# Editing a minibinder against a BrnT family toxin

The target, a BrnT family toxin from Methanomicrobia or possibly one domain of it: MRIKRLNWDKRNVFHIARHRITVKDVEDACSDRHIARKVRDRYLIYAETKAGRHIFIVLEKTGDNFRPITARDVSESEKKIYKKKMK

The starting design, a 91-residue minibinder: SLLEELEEVLEEVEQSEELNEDEKEFFYFKIFFLIFEIEEENGIEEEEEEDEEVEFELSPTPNSPDNKQYRKLEERVQEIDDRFREELKSQ

Predicted starting complex, target first:
Amino acid sequence: MRIKRLNWDKRNVFHIARHRITVKDVEDACSDRHIARKVRDRYLIYAETKAGRHIFIVLEKTGDNFRPITARDVSESEKKIYKKKMK
Amino acid sequence: SLLEELEEVLEEVEQSEELNEDEKEFFYFKIFFLIFEIEEENGIEEEEEEDEEVEFELSPTPNSPDNKQYRKLEERVQEIDDRFREELKSQ
């Protein structure tokens, strides 16, 4: 799935910064290879940043765009699961 | 179904006025990961090689107040998780 446009505001930028994740980290991760799962109008994204961090991102669909709600690092046990599922 | 129950919990979390932002984030990830795991199990019928229990290592919920709604939601999610893992063992 290709994610072209993410909507950023002060709230979500500050929220992900609590996990030391930047706008650039999320945008890079979404533009590269990732796994996406849809739950209602939200998407769970598993991705890797250019620096090699594995992160989860939750997106909310807003019209034709997506708004990041939160993001965090992937734990080692979670990484075992999602590494097997990467294509 | 387990997925329908998880969607109900997710909606309750989203609508809660008693959960703070950190508590809602905790539930968002815990619920999404469980949904993701259940969907993968149902959508992929391939044999799992490792018999190791999969545990999502969530960061401890920081400074969560002990309140009734948080504990009720946590218990509900735990019950769903327990039933899912029990189903995996029965295969």

The site spans a sheet and its flanking helices. On the sheet, the target's Val39, Leu44, Phe56 and Val58 form a nonpolar patch bordered by Arg37, Arg42, Arg72 and the loop residue Arg40. Its His15, Arg18 and His19 lie to one side, and a helix carrying Ile81, Tyr82, Lys84 and Lys85 lies to the other. The binder lays its second helix across this surface, with its first helix and a loop at the margins.

All structures and effects on binding described here are computed, not measured. Each variant is compared with the template, the best design up to that point.

## E7D/L10K/F33M/E52A

E7D/L10K/F33M/E52A is a poorer predicted binder than the starting design, and no reliable complex emerges. In the template, binder Phe33 rests on the target's Leu44, Phe56 and Arg72, and binder Glu7 on Arg40. The binder's Leu10 only grazes target Val39, and its Glu52 has no lasting contact. Losing a ring or adding a lysine near a basic edge could each hurt, but the edits cannot be separated.

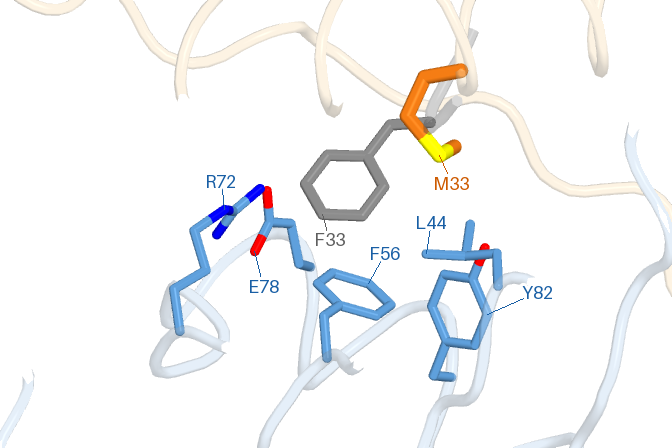
F33M near target Leu44, Phe56 and Arg72, with the old side chain gray, the new one orange and target residues blue. These views use one predicted model apiece and draw its polar contacts as dashes; the description keeps to bonds found in a majority of the models.

## E21R/E39Y/E40K

With E21R/E39Y/E40K, predicted binding is weaker, and the binder finds no dependable placement. Its Glu40 had formed a salt bridge with target Lys85, while its Glu21 lay at the fringe of target Arg11 and His15, and its Glu39 near Arg37 and Lys38. Three acids disappear and two positive charges arrive opposite a basic surface, so repulsion is a plausible cause.

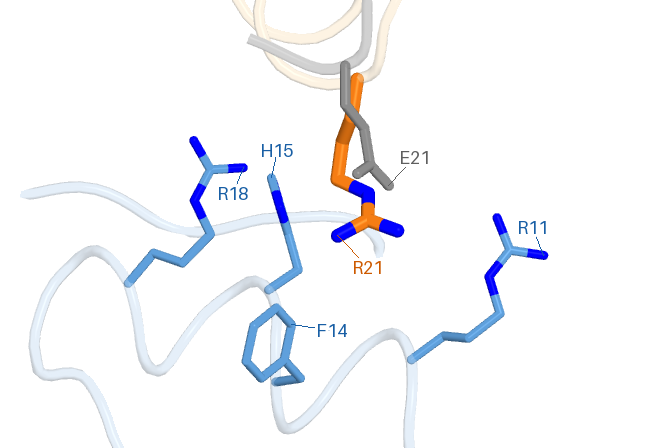
E21R beside the target's Arg11, His15 and Arg18.

## L10M

L10M is predicted to stabilize the complex. Where leucine in the binder's first helix only brushed target Val39, methionine packs against Val39, Arg40 and Arg42. Its longer, flexible side chain probably reaches the nonpolar stems of the arginines more easily. The binder shifts, bringing its Glu11 against target Arg40 and its Glu14 into a salt bridge with that residue, although its Glu25 loses a hydrogen bond to target His19. This variant becomes the template.

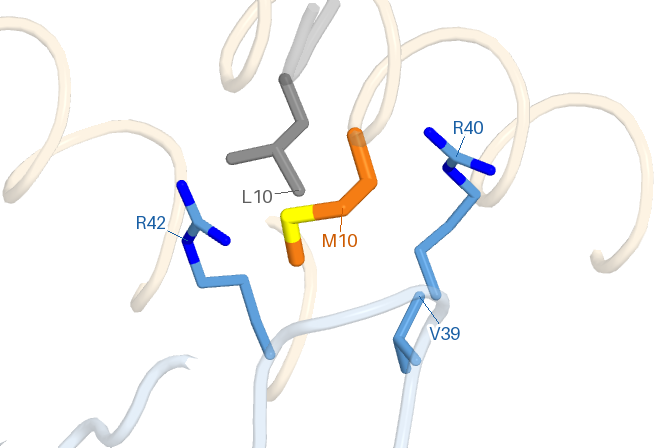
L10M with target Val39, Arg40 and Arg42.

## F32L

F32L is a much poorer predicted binder and yields no trustworthy pose. Binder Phe32, midway along the second helix, lies across the target's Arg37, Val39, Arg42, Tyr43 and Leu44. Leucine is still nonpolar, so the loss suggests that this stretch of sheet needs the breadth or flatness of a ring.

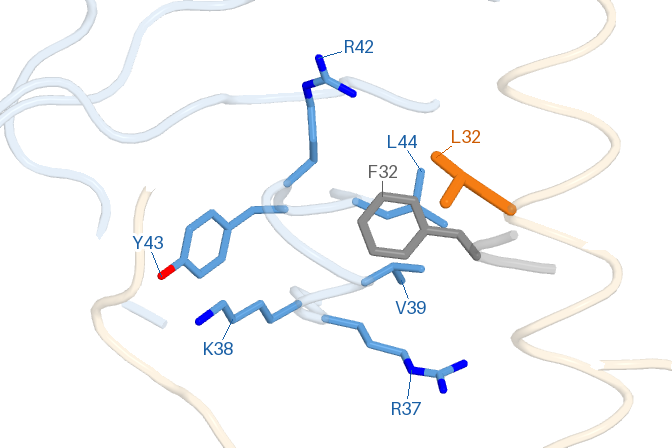
F32L against target Arg37, Val39, Arg42 and Leu44.

## E7K

Predicted binding is weaker with E7K. Binder Glu7 made only glancing contact with the target's Val39 and Arg40. Lysine packs on Val39, but the pose moves and the binder's Met10, Glu11 and Glu14 all lose their contacts with Arg40. A positive charge beside that arginine may be enough to separate it from the first helix.

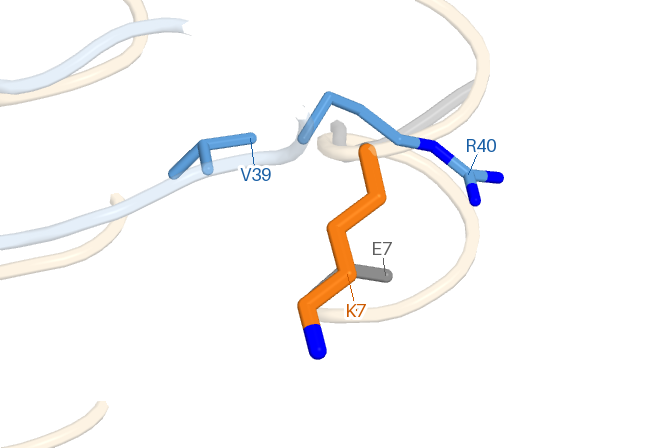
E7K next to the target's Val39 and Arg40.

## F33L

F33L is predicted to destabilize the complex. In the template, binder Phe33 touches target Phe56, Arg72 and Tyr82. Leucine keeps Phe56 and Tyr82 but trades Arg72 for Glu78, and the binder's Tyr28 and Phe29 lose contact with target Ile69 and Leu44, respectively. The ring seems to fit better, though the interface withstands leucine here more readily than at binder position 32.

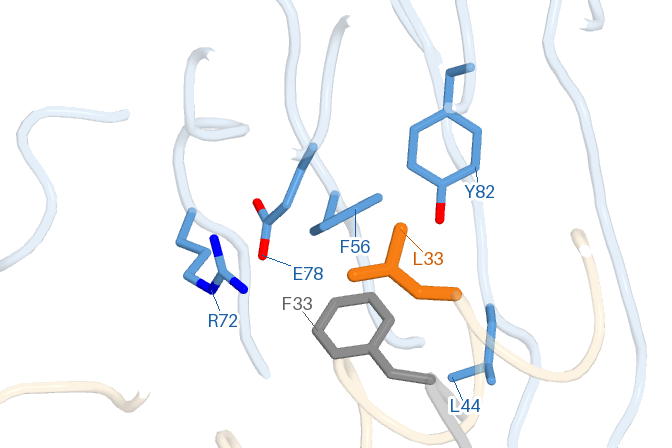
F33L among target Phe56, Arg72, Glu78 and Tyr82.

## E7D

E7D alone gives a poorer predicted binder. Unlike the loosely engaged glutamate, binder Asp7 packs on target Arg40 and forms both a salt bridge and a backbone hydrogen bond with it. Meanwhile, binder Glu14 loses its bridge to Arg40, and Met10 leaves target Arg42. The shorter acid may simply displace other interactions, though the contacts do not fully explain the decline.

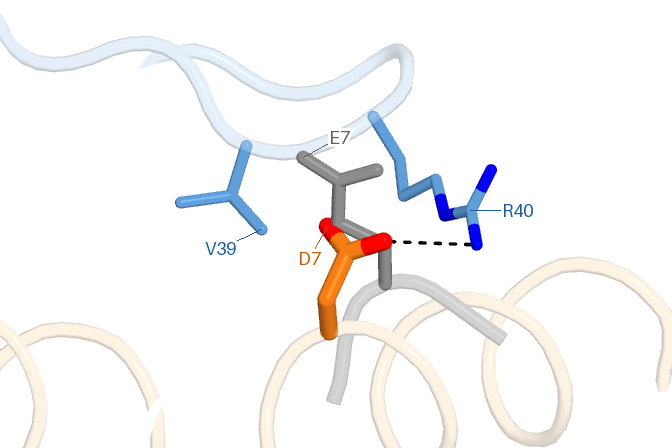
E7D alongside target Val39 and Arg40.

## E8D/Q15K/V54A/L58M

The combination E8D/Q15K/V54A/L58M is a better predicted binder and is carried forward. Binder Asp8 forms a salt bridge with target Arg40 that Glu8 did not make, and the unchanged Glu7 now bridges to it too, while Glu14 lets go. At binder position 15, lysine gives up glutamine's faint contact with the same arginine.

In the binder's loop, Ala54 keeps valine's contact with target Ile81, and Met58, like the leucine before it, has no regular partner. The acids gathered around target Arg40 offer a likely explanation, but no edit is isolated.

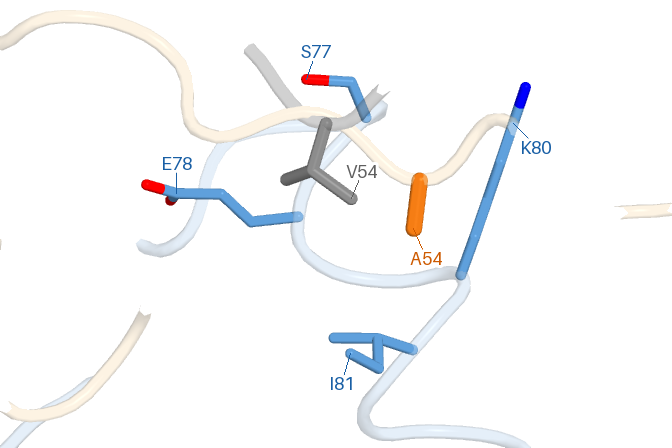
V54A near the target's Ser77, Glu78, Lys80 and Ile81.

## F32L on the updated template

Here F32L makes predicted binding far weaker, again with no credible complex. Binder Phe32 covers the same target residues as before, including Val39, Arg42 and Leu44. The new salt bridges at target Arg40 evidently cannot make up for losing the ring.

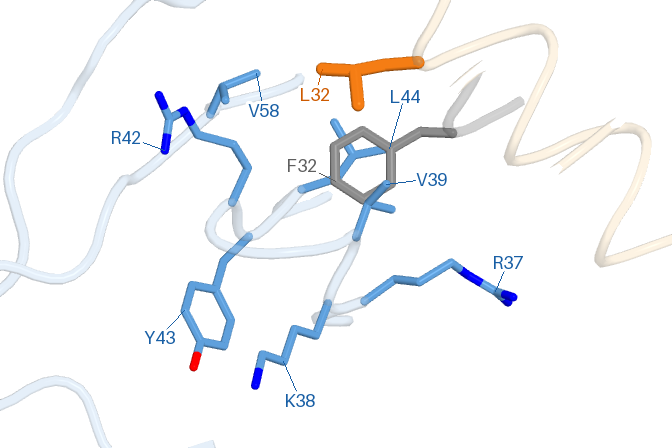
F32L with target Arg37, Val39, Leu44 and Val58.

## E14Q/E25I/A54Y/F56H

E14Q/E25I/A54Y/F56H is predicted to destabilize the complex. Binder Gln14 removes a like-charge pairing with target Asp41, but also loses the hydrogen bond to its backbone. Binder Ile25 packs on the target's Phe56, Thr70, Ala71 and Arg72, yet cannot make glutamate's hydrogen bonds to His15 and Thr70.

In the binder's loop, Tyr54 loses alanine's contact with target Ile81, and His56 only skims Ile81, whereas phenylalanine rested on target Glu78. The pose shifts, and the lost hydrogen bonds and loop contacts may together outweigh the new packing.

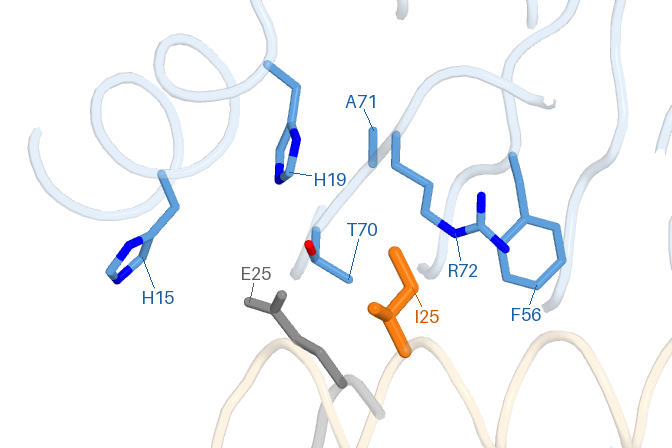
E25I among target His15, His19, Phe56 and Thr70.

## E25K/Y28S/F32M/F33W

E25K/Y28S/F32M/F33W is a far poorer predicted binder, with no well-defined pose. All four edits strike the contact face of the binder's second helix. Its Glu25 had hydrogen-bonded to target His15 and Thr70, and its Tyr28 to Arg42 while also packing on Val58 and Ile69. Its Phe32 covered the sheet, and its Phe33 met target Glu78 and Tyr82. Given the F32L results, replacing Phe32 might suffice, so little can be said about tryptophan at position 33.

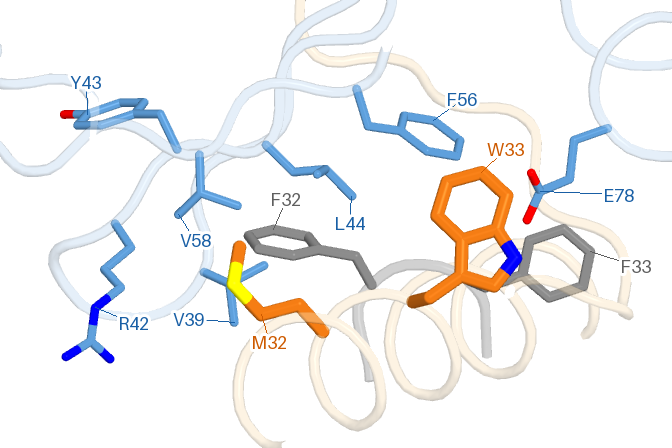
F32M and F33W with target Val39, Arg42, Leu44, Phe56 and Glu78.

## E14D/E39Y/E53Q/E55D

Predicted binding weakens with E14D/E39Y/E53Q/E55D. Binder Asp14 gains a salt bridge to target Arg42 but drops the backbone hydrogen bond to Asp41. Binder Tyr39 packs on target Arg37 in place of a salt bridge, and binder Asp55 loses the backbone hydrogen bond to target Ser77. Position 53 stays clear of the target. As the pose moves, the binder's Met10 and Glu11 also leave target Arg40, so several small losses may add up.

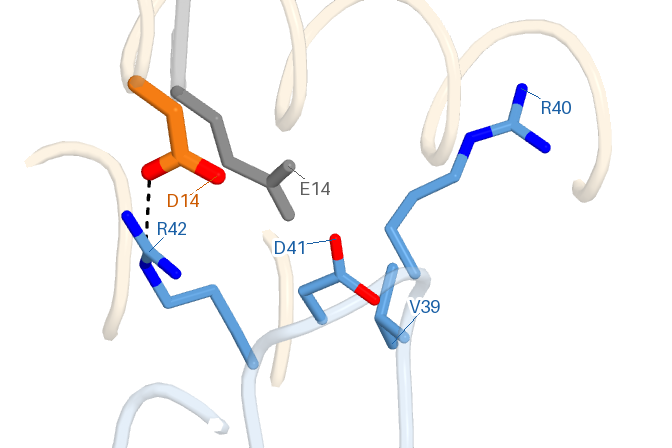
E14D beside target Arg40, Asp41 and Arg42.

## F32K

F32K is predicted to destabilize the complex severely, and the binder can no longer be placed with confidence. The edit removes the ring lying on target Val39 and Leu44 and brings a positive charge toward Arg37 and Arg42. Since uncharged leucine is also very damaging, the missing ring may be explanation enough.

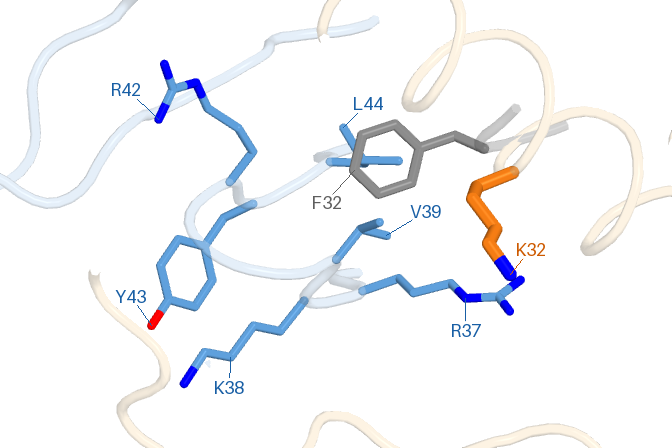
F32K facing the target's Arg37, Val39, Arg42 and Leu44.

## E21H/F29Q/E37L

For E21H/F29Q/E37L, predicted binding is much weaker and the pose is unresolved. Binder Phe29 had nestled against the target's Leu44, Phe56, Val58, Thr70 and Arg72, a largely nonpolar surface that should suit glutamine poorly. The binder's Glu21 was peripheral and its Glu37 made no persistent contact. F29Q is therefore the main suspect, although it is not tested alone.

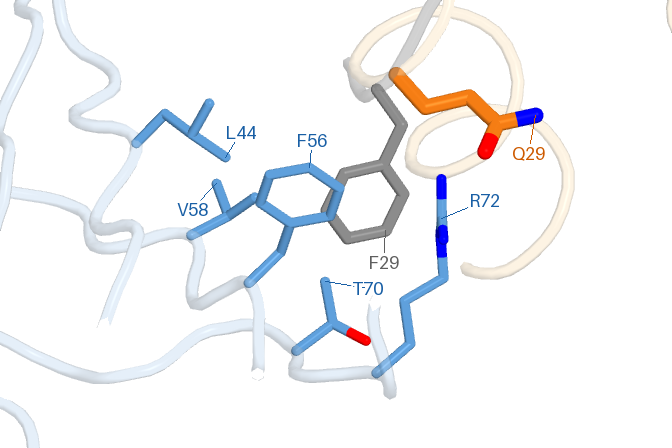
F29Q, overlaid on the template's pose, with target Leu44, Phe56, Val58, Thr70 and Arg72.

## E25D

E25D is a better predicted binder and becomes the template. Binder Asp25 keeps glutamate's hydrogen bonds to target His15 and Thr70, adds one to His19 and packs against His15. Binder Glu21 also gains a hydrogen bond to His15, while Phe29 exchanges target Leu44 and Val58 for Ala71. The shorter acid appears to fit this polar corner more closely while keeping the carboxylate that isoleucine and lysine lacked.

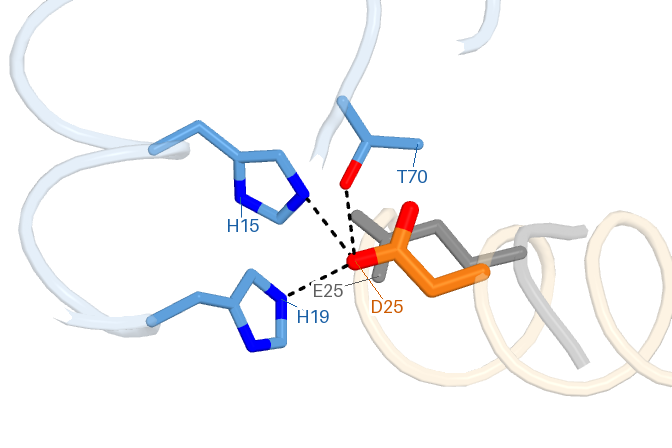
E25D with the target's His15, His19 and Thr70.

## F36I/E40L/E49D

Predicted binding is stronger with F36I/E40L/E49D, and these edits are kept. Binder Ile36 retains phenylalanine's contacts with target Arg37 and Tyr82, and swaps Ile35 and Lys85 for Ile81. Binder Leu40 gives up a salt bridge to target Lys84 but packs on Ile81, Lys84 and Lys85. Binder position 49 stays out of the interface. Aliphatic side chains probably suit Ile81 and the lysine stems of this target helix, though the gain belongs to the edits as a group.

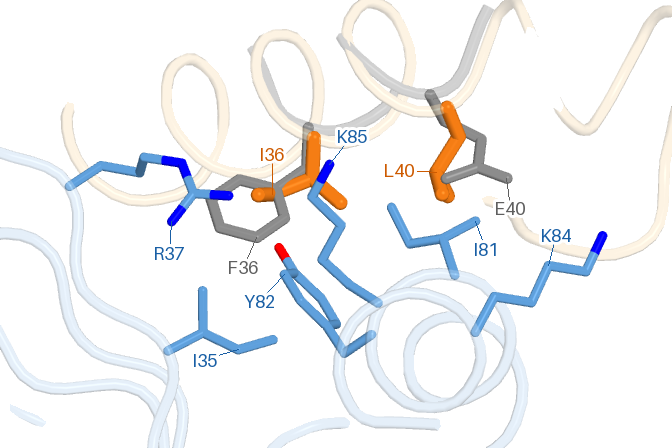
F36I and E40L against target Arg37, Ile81, Tyr82, Lys84 and Lys85.

## The final design

The best design overall carries E8D/L10M/Q15K/E25D/F36I/E40L/E49D/V54A/L58M. It is a far better predicted binder than the starting design, and its interface is modelled with confidence.

Its sequence is: SLLEELEDVMEEVEKSEELNEDEKDFFYFKIFFLIIEIELENGIEEEEDEDEEAEFEMSPTPNSPDNKQYRKLEERVQEIDDRFREELKSQ

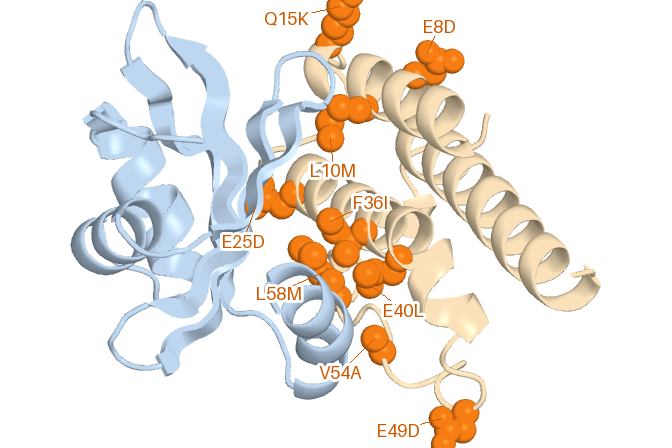
The whole final complex, with the target pale blue, the binder pale orange and side chains that differ from the start as orange spheres.

## What this target wants from a binder

The predictions favor an aromatic center on the binder's second helix. The evidence is strongest for Phe32, which in the final complex packs on target Arg37, Leu44, Ile45, Tyr46, Phe56 and Tyr82. Phe33, beside target Tyr82, also outperforms leucine. The binder's Phe29 and Tyr28, both against target Val58, look worth keeping, though they were changed only in combinations.

Around that center, the predictions favor methionine at binder position 10, reaching target Val39 and its neighboring arginines, and aspartate at 25, facing target His15 and Thr70. Glutamate does better than aspartate or lysine at binder position 7. Grouped edits give more tentative support to Asp8 near target Arg40, and to Ile36 and Leu40 against the helix bearing target Ile81.

The changes to avoid are removing the central rings and placing positive charges opposite the target's arginines and lysines. A new salt bridge is not enough by itself: predicted binding can weaken when one forms and strengthen when one is lost, so the surrounding contacts need to be weighed with it.